Client: How does my starting design, a minibinder of 81 residues, sit on its target, an antitermination protein from Enterobacterales?

Target: MSRHVKDLLEAWGNWSMTRIGTEYKGMSTIAPIKFDDDRLWLSDEEGEIVDKAVAGLKKYDIDGYNIICLHYQHHISCRMIAKNWRKRPDYITAYMGRAESYIAGTVHTLLKATN

Starting design: MSEGLKEFKELKEEVKEKHKEYSKLPPKEEARKMYELLEEQIKKVEELFEEADDEDEEDLFFAWAIKLHEMQYVYLRILRQ

Structure prediction before any mutation:
Amino acid sequence: MSRHVKDLLEAWGNWSMTRIGTEYKGMSTIAPIKFDDDRLWLSDEEGEIVDKAVAGLKKYDIDGYNIICLHYQHHISCRMIAKNWRKRPDYITAYMGRAESYIAGTVHTLLKATN
Amino acid sequence: MSEGLKEFKELKEEVKEKHKEYSKLPPKEEARKMYELLEEQIKKVEELFEEADDEDEEDLFFAWAIKLHEMQYVYLRILRQ
Repeated sequence: MSRHVKDLLEAWGNWSMTRIGTEYKGMSTIAPIKFDDDRLWLSDEEGEIVDKAVAGLKKYDIDGYNIICLHYQHHISCRMIAKNWRKRPDYITAYMGRAESYIAGTVHTLLKATN
Repeated sequence: MSEGLKEFKELKEEVKEKHKEYSKLPPKEEARKMYELLEEQIKKVEELFEEADDEDEEDLFFAWAIKLHEMQYVYLRILRQ
């Protein structure tokens, strides 16, 4: 897993939202979404690692967690998040950058522990 | 009723009407048409969000943008199978 953290989180958003959709009551089993671009795809093992890092962010920094979820799972732009939170856009982009760095570092640590 | 809220209600009705129309198509063809419709809808609701003067309207359009993206993702899954 040697991708830029933004690509990793985009793939995690796809992976996590697909997994949630397959657990709805009454739905048939749905195959995971597959993409032609490897940067948009996570295996379940990779997904669980990133998901654990995101869960760590939630405990550490709830606002950073919320920004990550809004942007990467729900595809809301940082500009829209900023306006909705009554903040300037650069406040949100800087905050997201810090949250992304936390996740990148945590994923790196988790990958070393599993090797 | 504000101009933005009137347009918002028209956009929601369009989604309902088009979904009913497209649901008669084969699944992948329905998904393609809905994906394209939702892309246009997302652009329009984002413009409504940017132009809104009222905080309640802003929150409404923000929540709907989330919903539109979630709906679009369902069709993307179908297209990628």

Consultant: Every structure and outcome here is a model's prediction, not an experimental result. The binder's second helix lies against target Arg79, Met80 and Lys83. Its third helix runs from target Arg86 and Asn84, across Leu70, Ile76 and His74, to Met17 and Thr18. This is our initial working design, and each candidate is compared with the working design of the moment.

Client: Could Asp59Leu, in the binder's third helix, boost binding?

Consultant: No, it is predicted to reduce binding. Asp59 hydrogen-bonds to target Asn84, which a leucine side chain cannot do, and the candidate has no reliable placement. That polar link probably matters.

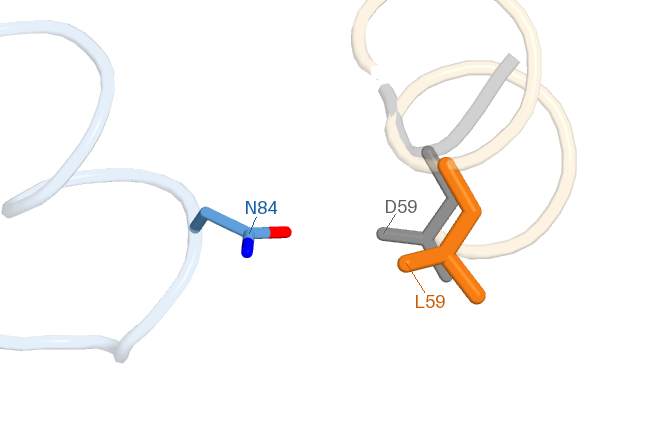
Asp59Leu, with the old side chain in gray, the new one in orange and target Asn84 in blue. These views use one predicted model apiece and draw its polar contacts as dashes; the text goes by what most predictions agree on, which may be fewer bonds.

Client: What is the impact of Phe49Tyr, in the second helix?

Consultant: Predicted binding strength decreases. Phe49 rests against target Met80 and Lys83, whereas with tyrosine the binder's position becomes uncertain. The added hydroxyl may be hard to accommodate against those side chains.

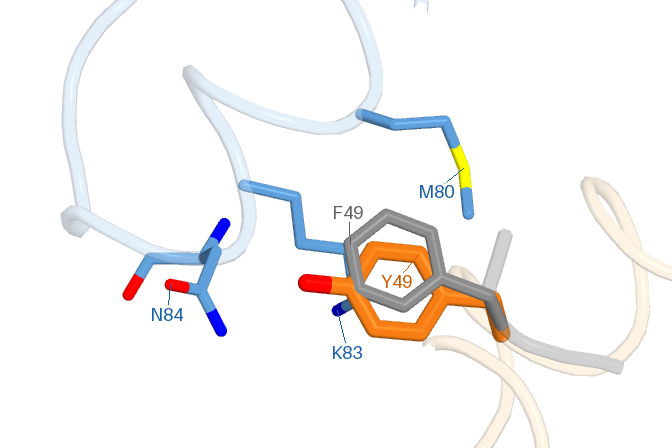
Phe49Tyr beside target Met80, Lys83 and Asn84.

Client: What does Phe62Trp, in the third helix, do to affinity?

Consultant: It reduces the modelled affinity. Phe62 nestles among target Leu70, Ile76, Met80 and Asn84, a largely hydrophobic patch. Tryptophan yields no dependable complex, perhaps because its double ring is too bulky there.

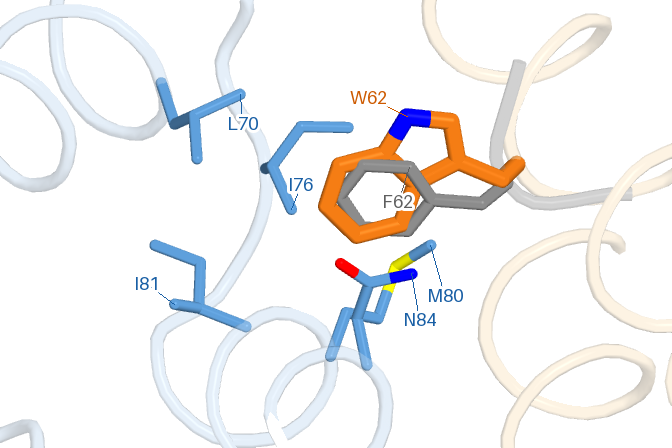
Phe62Trp among target Leu70, Ile76, Met80, Ile81 and Asn84.

Client: Characterise the effect of Glu50Arg, in the second helix.

Consultant: Unfavourable: computed binding suffers. Glu50 forms a salt bridge with target Arg79 and a backbone hydrogen bond to Lys83. Arginine leaves the docking unresolved, plausibly because attraction to Arg79 turns into repulsion.

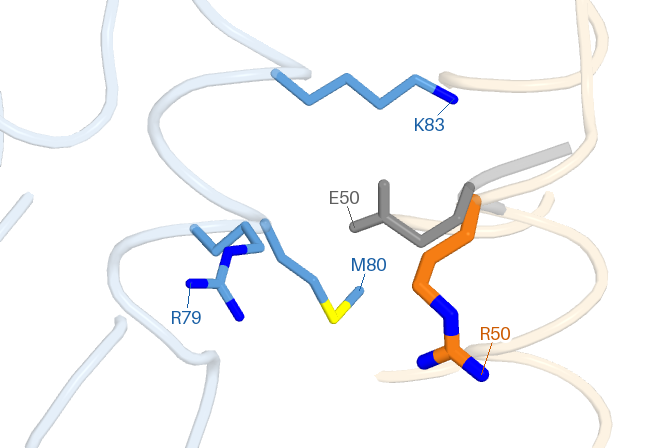
Glu50Arg with target Arg79, Met80 and Lys83.

Client: Could His69Tyr, in the third helix, strengthen binding?

Consultant: No, binding is expected to stay level. Either ring lies against target His74 and His75, so tyrosine seems to add nothing. The working design keeps histidine.

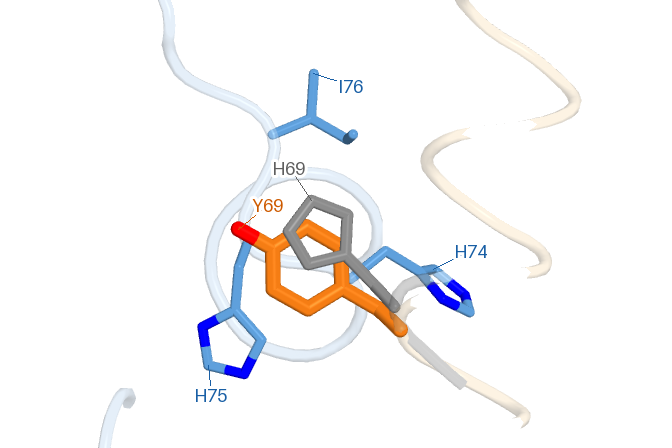
His69Tyr next to target His74, His75 and Ile76.

Client: Identify the impact of Glu46Leu, in the second helix.

Consultant: Modelled binding strength decreases. Glu46 touches target Met80, and although leucine might seem a natural partner for methionine, no convincing bound arrangement emerges. The position may need a polar tip.

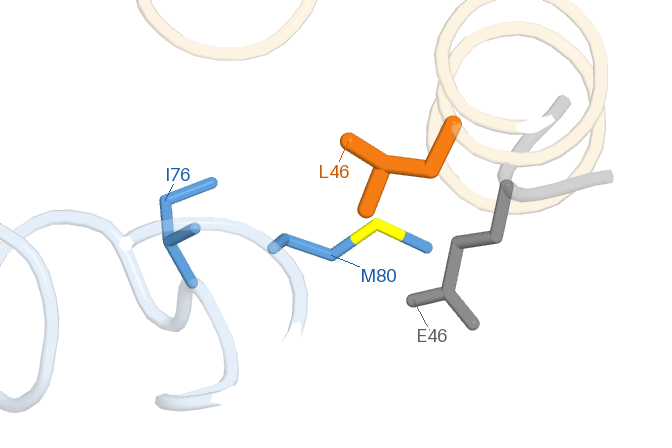
Glu46Leu near target Ile76 and Met80.

Client: What happens to affinity with Phe62Lys?

Consultant: It is predicted to fall. The ring that meets target Leu70, Ile76 and Met80 is gone, and the binder cannot be placed with confidence. Burying a charge there is probably costly. Together with the tryptophan result, this suggests that both shape and hydrophobicity count.

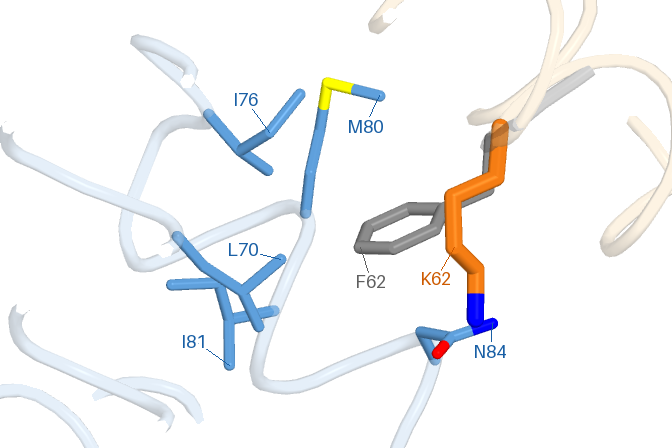
Phe62Lys laid onto the earlier design's pose, with target Leu70, Ile76, Met80, Ile81 and Asn84.

Client: How would you characterise His69Ser?

Consultant: Neutral: predicted binding is essentially unaltered. Serine still touches target His74, gives up His75 and hydrogen-bonds to the Gln73 backbone. Elsewhere, binder Ala52 and Arg77 gain hydrogen bonds to target Lys83 and Met17 respectively, while binder Tyr73 loses its bond to target Asn14. These shifts may cancel, and serine is not adopted.

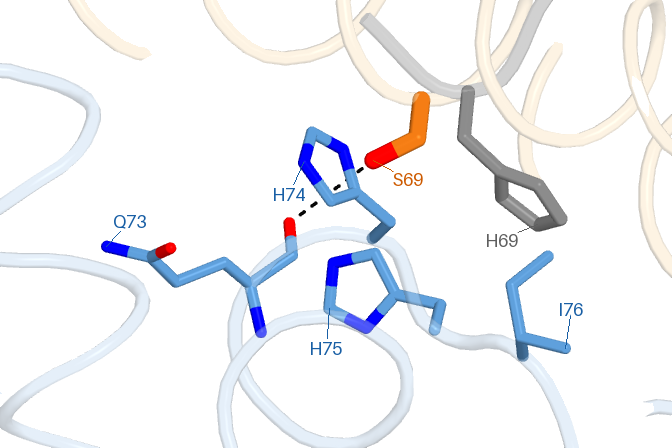
His69Ser with target Gln73, His74, His75 and Ile76.

Client: Could Glu46Lys boost binding?

Consultant: Yes, it is predicted to. Lysine keeps the contact with target Met80 and adds a hydrogen bond to the backbone of target His75. Its hydrocarbon stem apparently supplies the packing while its amine donates a bond that neither glutamate nor leucine can. Lys46 joins the working design.

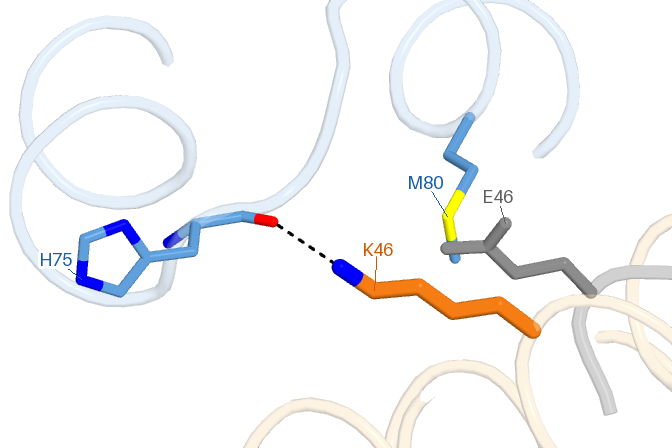
Glu46Lys beside target His75 and Met80.

Client: What impact does Leu76Lys have, late in the third helix?

Consultant: Computed binding strength decreases. In the working design, Leu76 leans on target Thr18 and Phe35. Lysine retains Phe35 but loses Thr18 and brings its positive charge near target Arg39, which probably repels it.

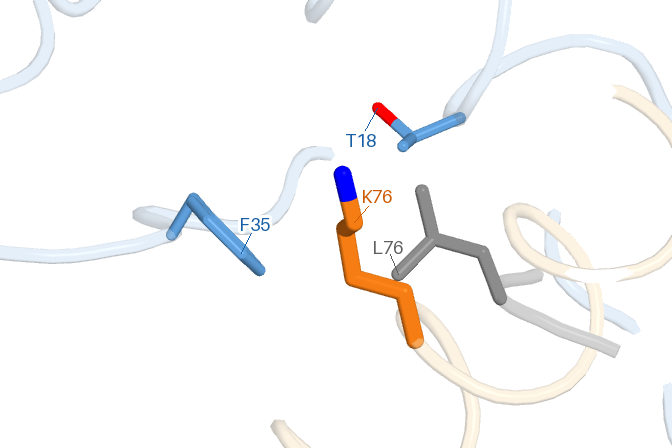
Leu76Lys with target Thr18 and Phe35.

Client: What does the neighbouring replacement Arg77Gln do to affinity?

Consultant: It lowers the expected affinity. Arg77 lies along target Thr18 and Ile20, and with glutamine the bound geometry is in doubt. The shorter side chain may not cover that surface.

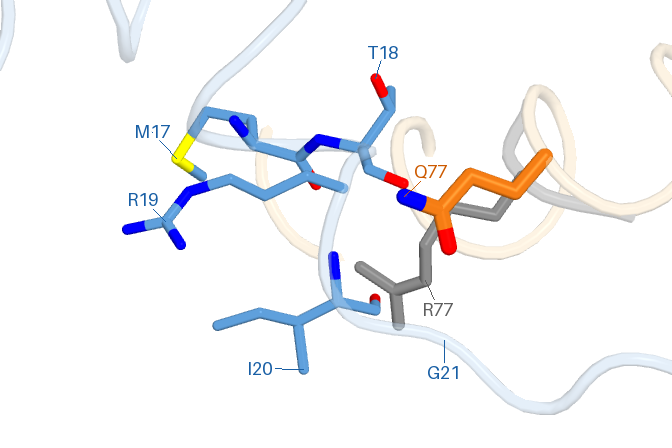
Arg77Gln laid onto the earlier design's pose, with target Met17 through Gly21.

Client: Characterise the effect of His69Arg.

Consultant: Favourable: modelled binding improves. Arginine stays against target His74 and His75, though the hydrogen bond that His69 now makes to the His74 backbone disappears. Binder Glu70 gains a hydrogen bond to His74, while binder Glu58 and Tyr73 lose packing against target Lys83 and His75 respectively. The benefit may come indirectly through Glu70, but the contacts leave that open. Arg69 is carried forward with Lys46.

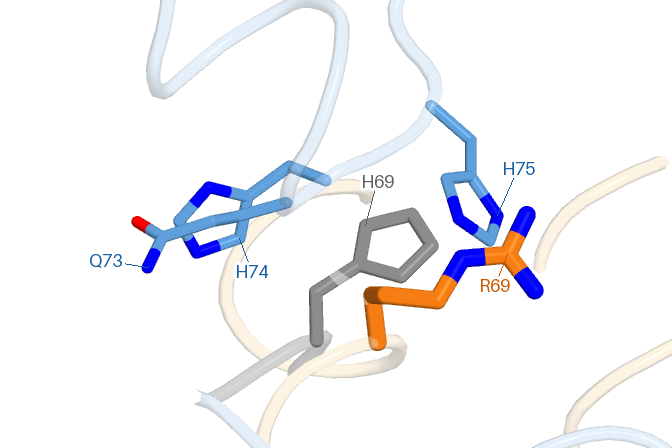
His69Arg alongside target Gln73, His74 and His75.

Client: Could Glu58Ile, early in the third helix, strengthen binding?

Consultant: Yes, and the predicted gain is large. Glu58 forms salt bridges with target Lys83 and Arg86, which isoleucine trades for packing against Lys83. Binder Ala52 gains a backbone hydrogen bond to that lysine, while binder Phe49 and Leu76 lose touch with target Asn84 and Phe35 respectively. Salt bridges in water often yield little net energy, so covering the lysine's hydrocarbon stem may be worth more. Ile58 enters the working design.

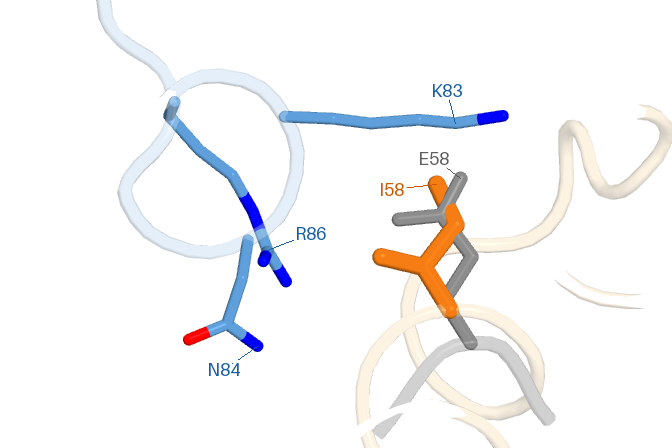
Glu58Ile with target Lys83, Asn84 and Arg86.

Client: Identify the impact of Arg80Ala, near the binder's C-terminus.

Consultant: Predicted binding strength is about the same. Arg80 touches and hydrogen-bonds to target Thr18, whereas alanine meets target Ile30, possibly an even exchange. Arginine stays.

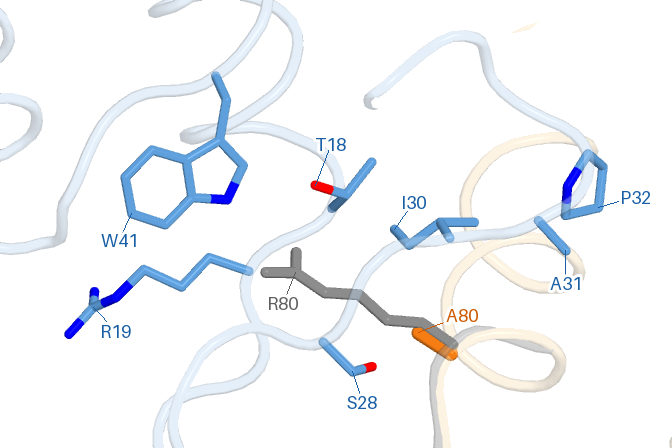
Arg80Ala with target residues including Thr18, Ile30 and Trp41.

Client: What does Leu79Phe, just before it, do to affinity?

Consultant: It leaves computed affinity about where it is. Neither side chain makes lasting contact with the target, which probably explains why. Binder Glu70 gains packing against target His74, and binder Leu76 loses it against target Thr18. Leucine is retained.

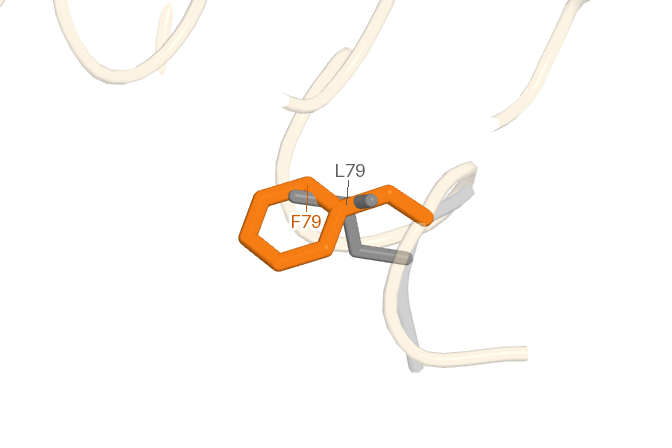
Leu79Phe, with the old binder laid onto the new pose and no target residue close enough to draw.

Client: How would you characterise Glu70Ala, in the third helix?

Consultant: Unfavourable: binding is expected to suffer. Glu70 hydrogen-bonds to target His74, while the short, nonpolar alanine has no consistent partner. Losing that bond is the likely cause.

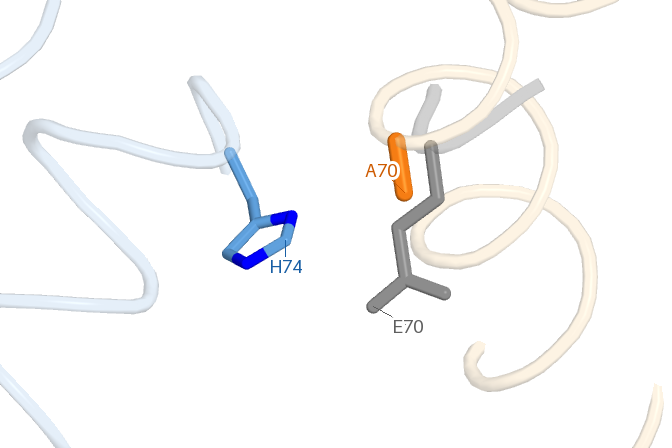
Glu70Ala beside target His74.

Client: Which design comes out best overall?

Consultant: The one carrying Glu46Lys+Glu58Ile+His69Arg, which is predicted to bind far better than the start, with a confidently modelled interface.

Final design: MSEGLKEFKELKEEVKEKHKEYSKLPPKEEARKMYELLEEQIKKVKELFEEADDEDEIDLFFAWAIKLREMQYVYLRILRQ

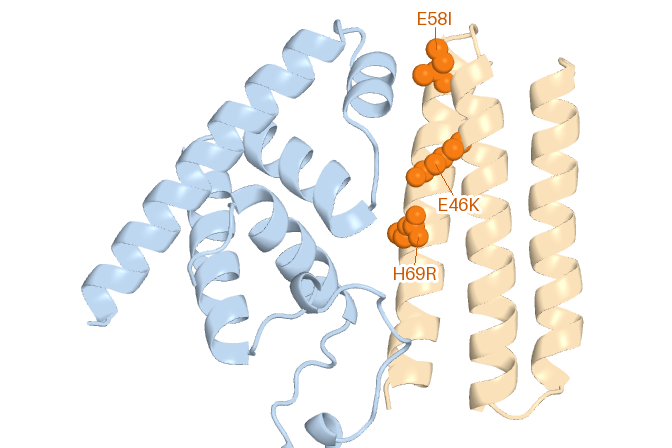
The whole final complex, with the target pale blue, the binder pale orange and the side chains that differ from the start as orange spheres.

Client: So what does this target want from a binder?

Consultant: The predictions favour a hydrophobic centre, with binder Phe62 on target Leu70, Ile76, Met80 and Ile81, binder Phe49 on target Met80 and Lys83, and isoleucine rather than glutamate at binder position 58, against that same lysine.

Around it they favour polar side chains on the binder: Lys46 reaching the target's His75 backbone, Asp59 pairing with target Asn84 and Arg86, Arg69 and Glu70 at target His74, and the long Arg77 at target Met17 and Thr18. Binder positions 79 and 80 look more forgiving, on limited evidence.

They argue against enlarging either central phenylalanine, putting a charge at binder position 62, swapping the polar groups at 46, 59 or 70 for hydrocarbon, and shortening Arg77. They also disfavour positive charge at binder positions 50 and 76, where target arginines lie close by.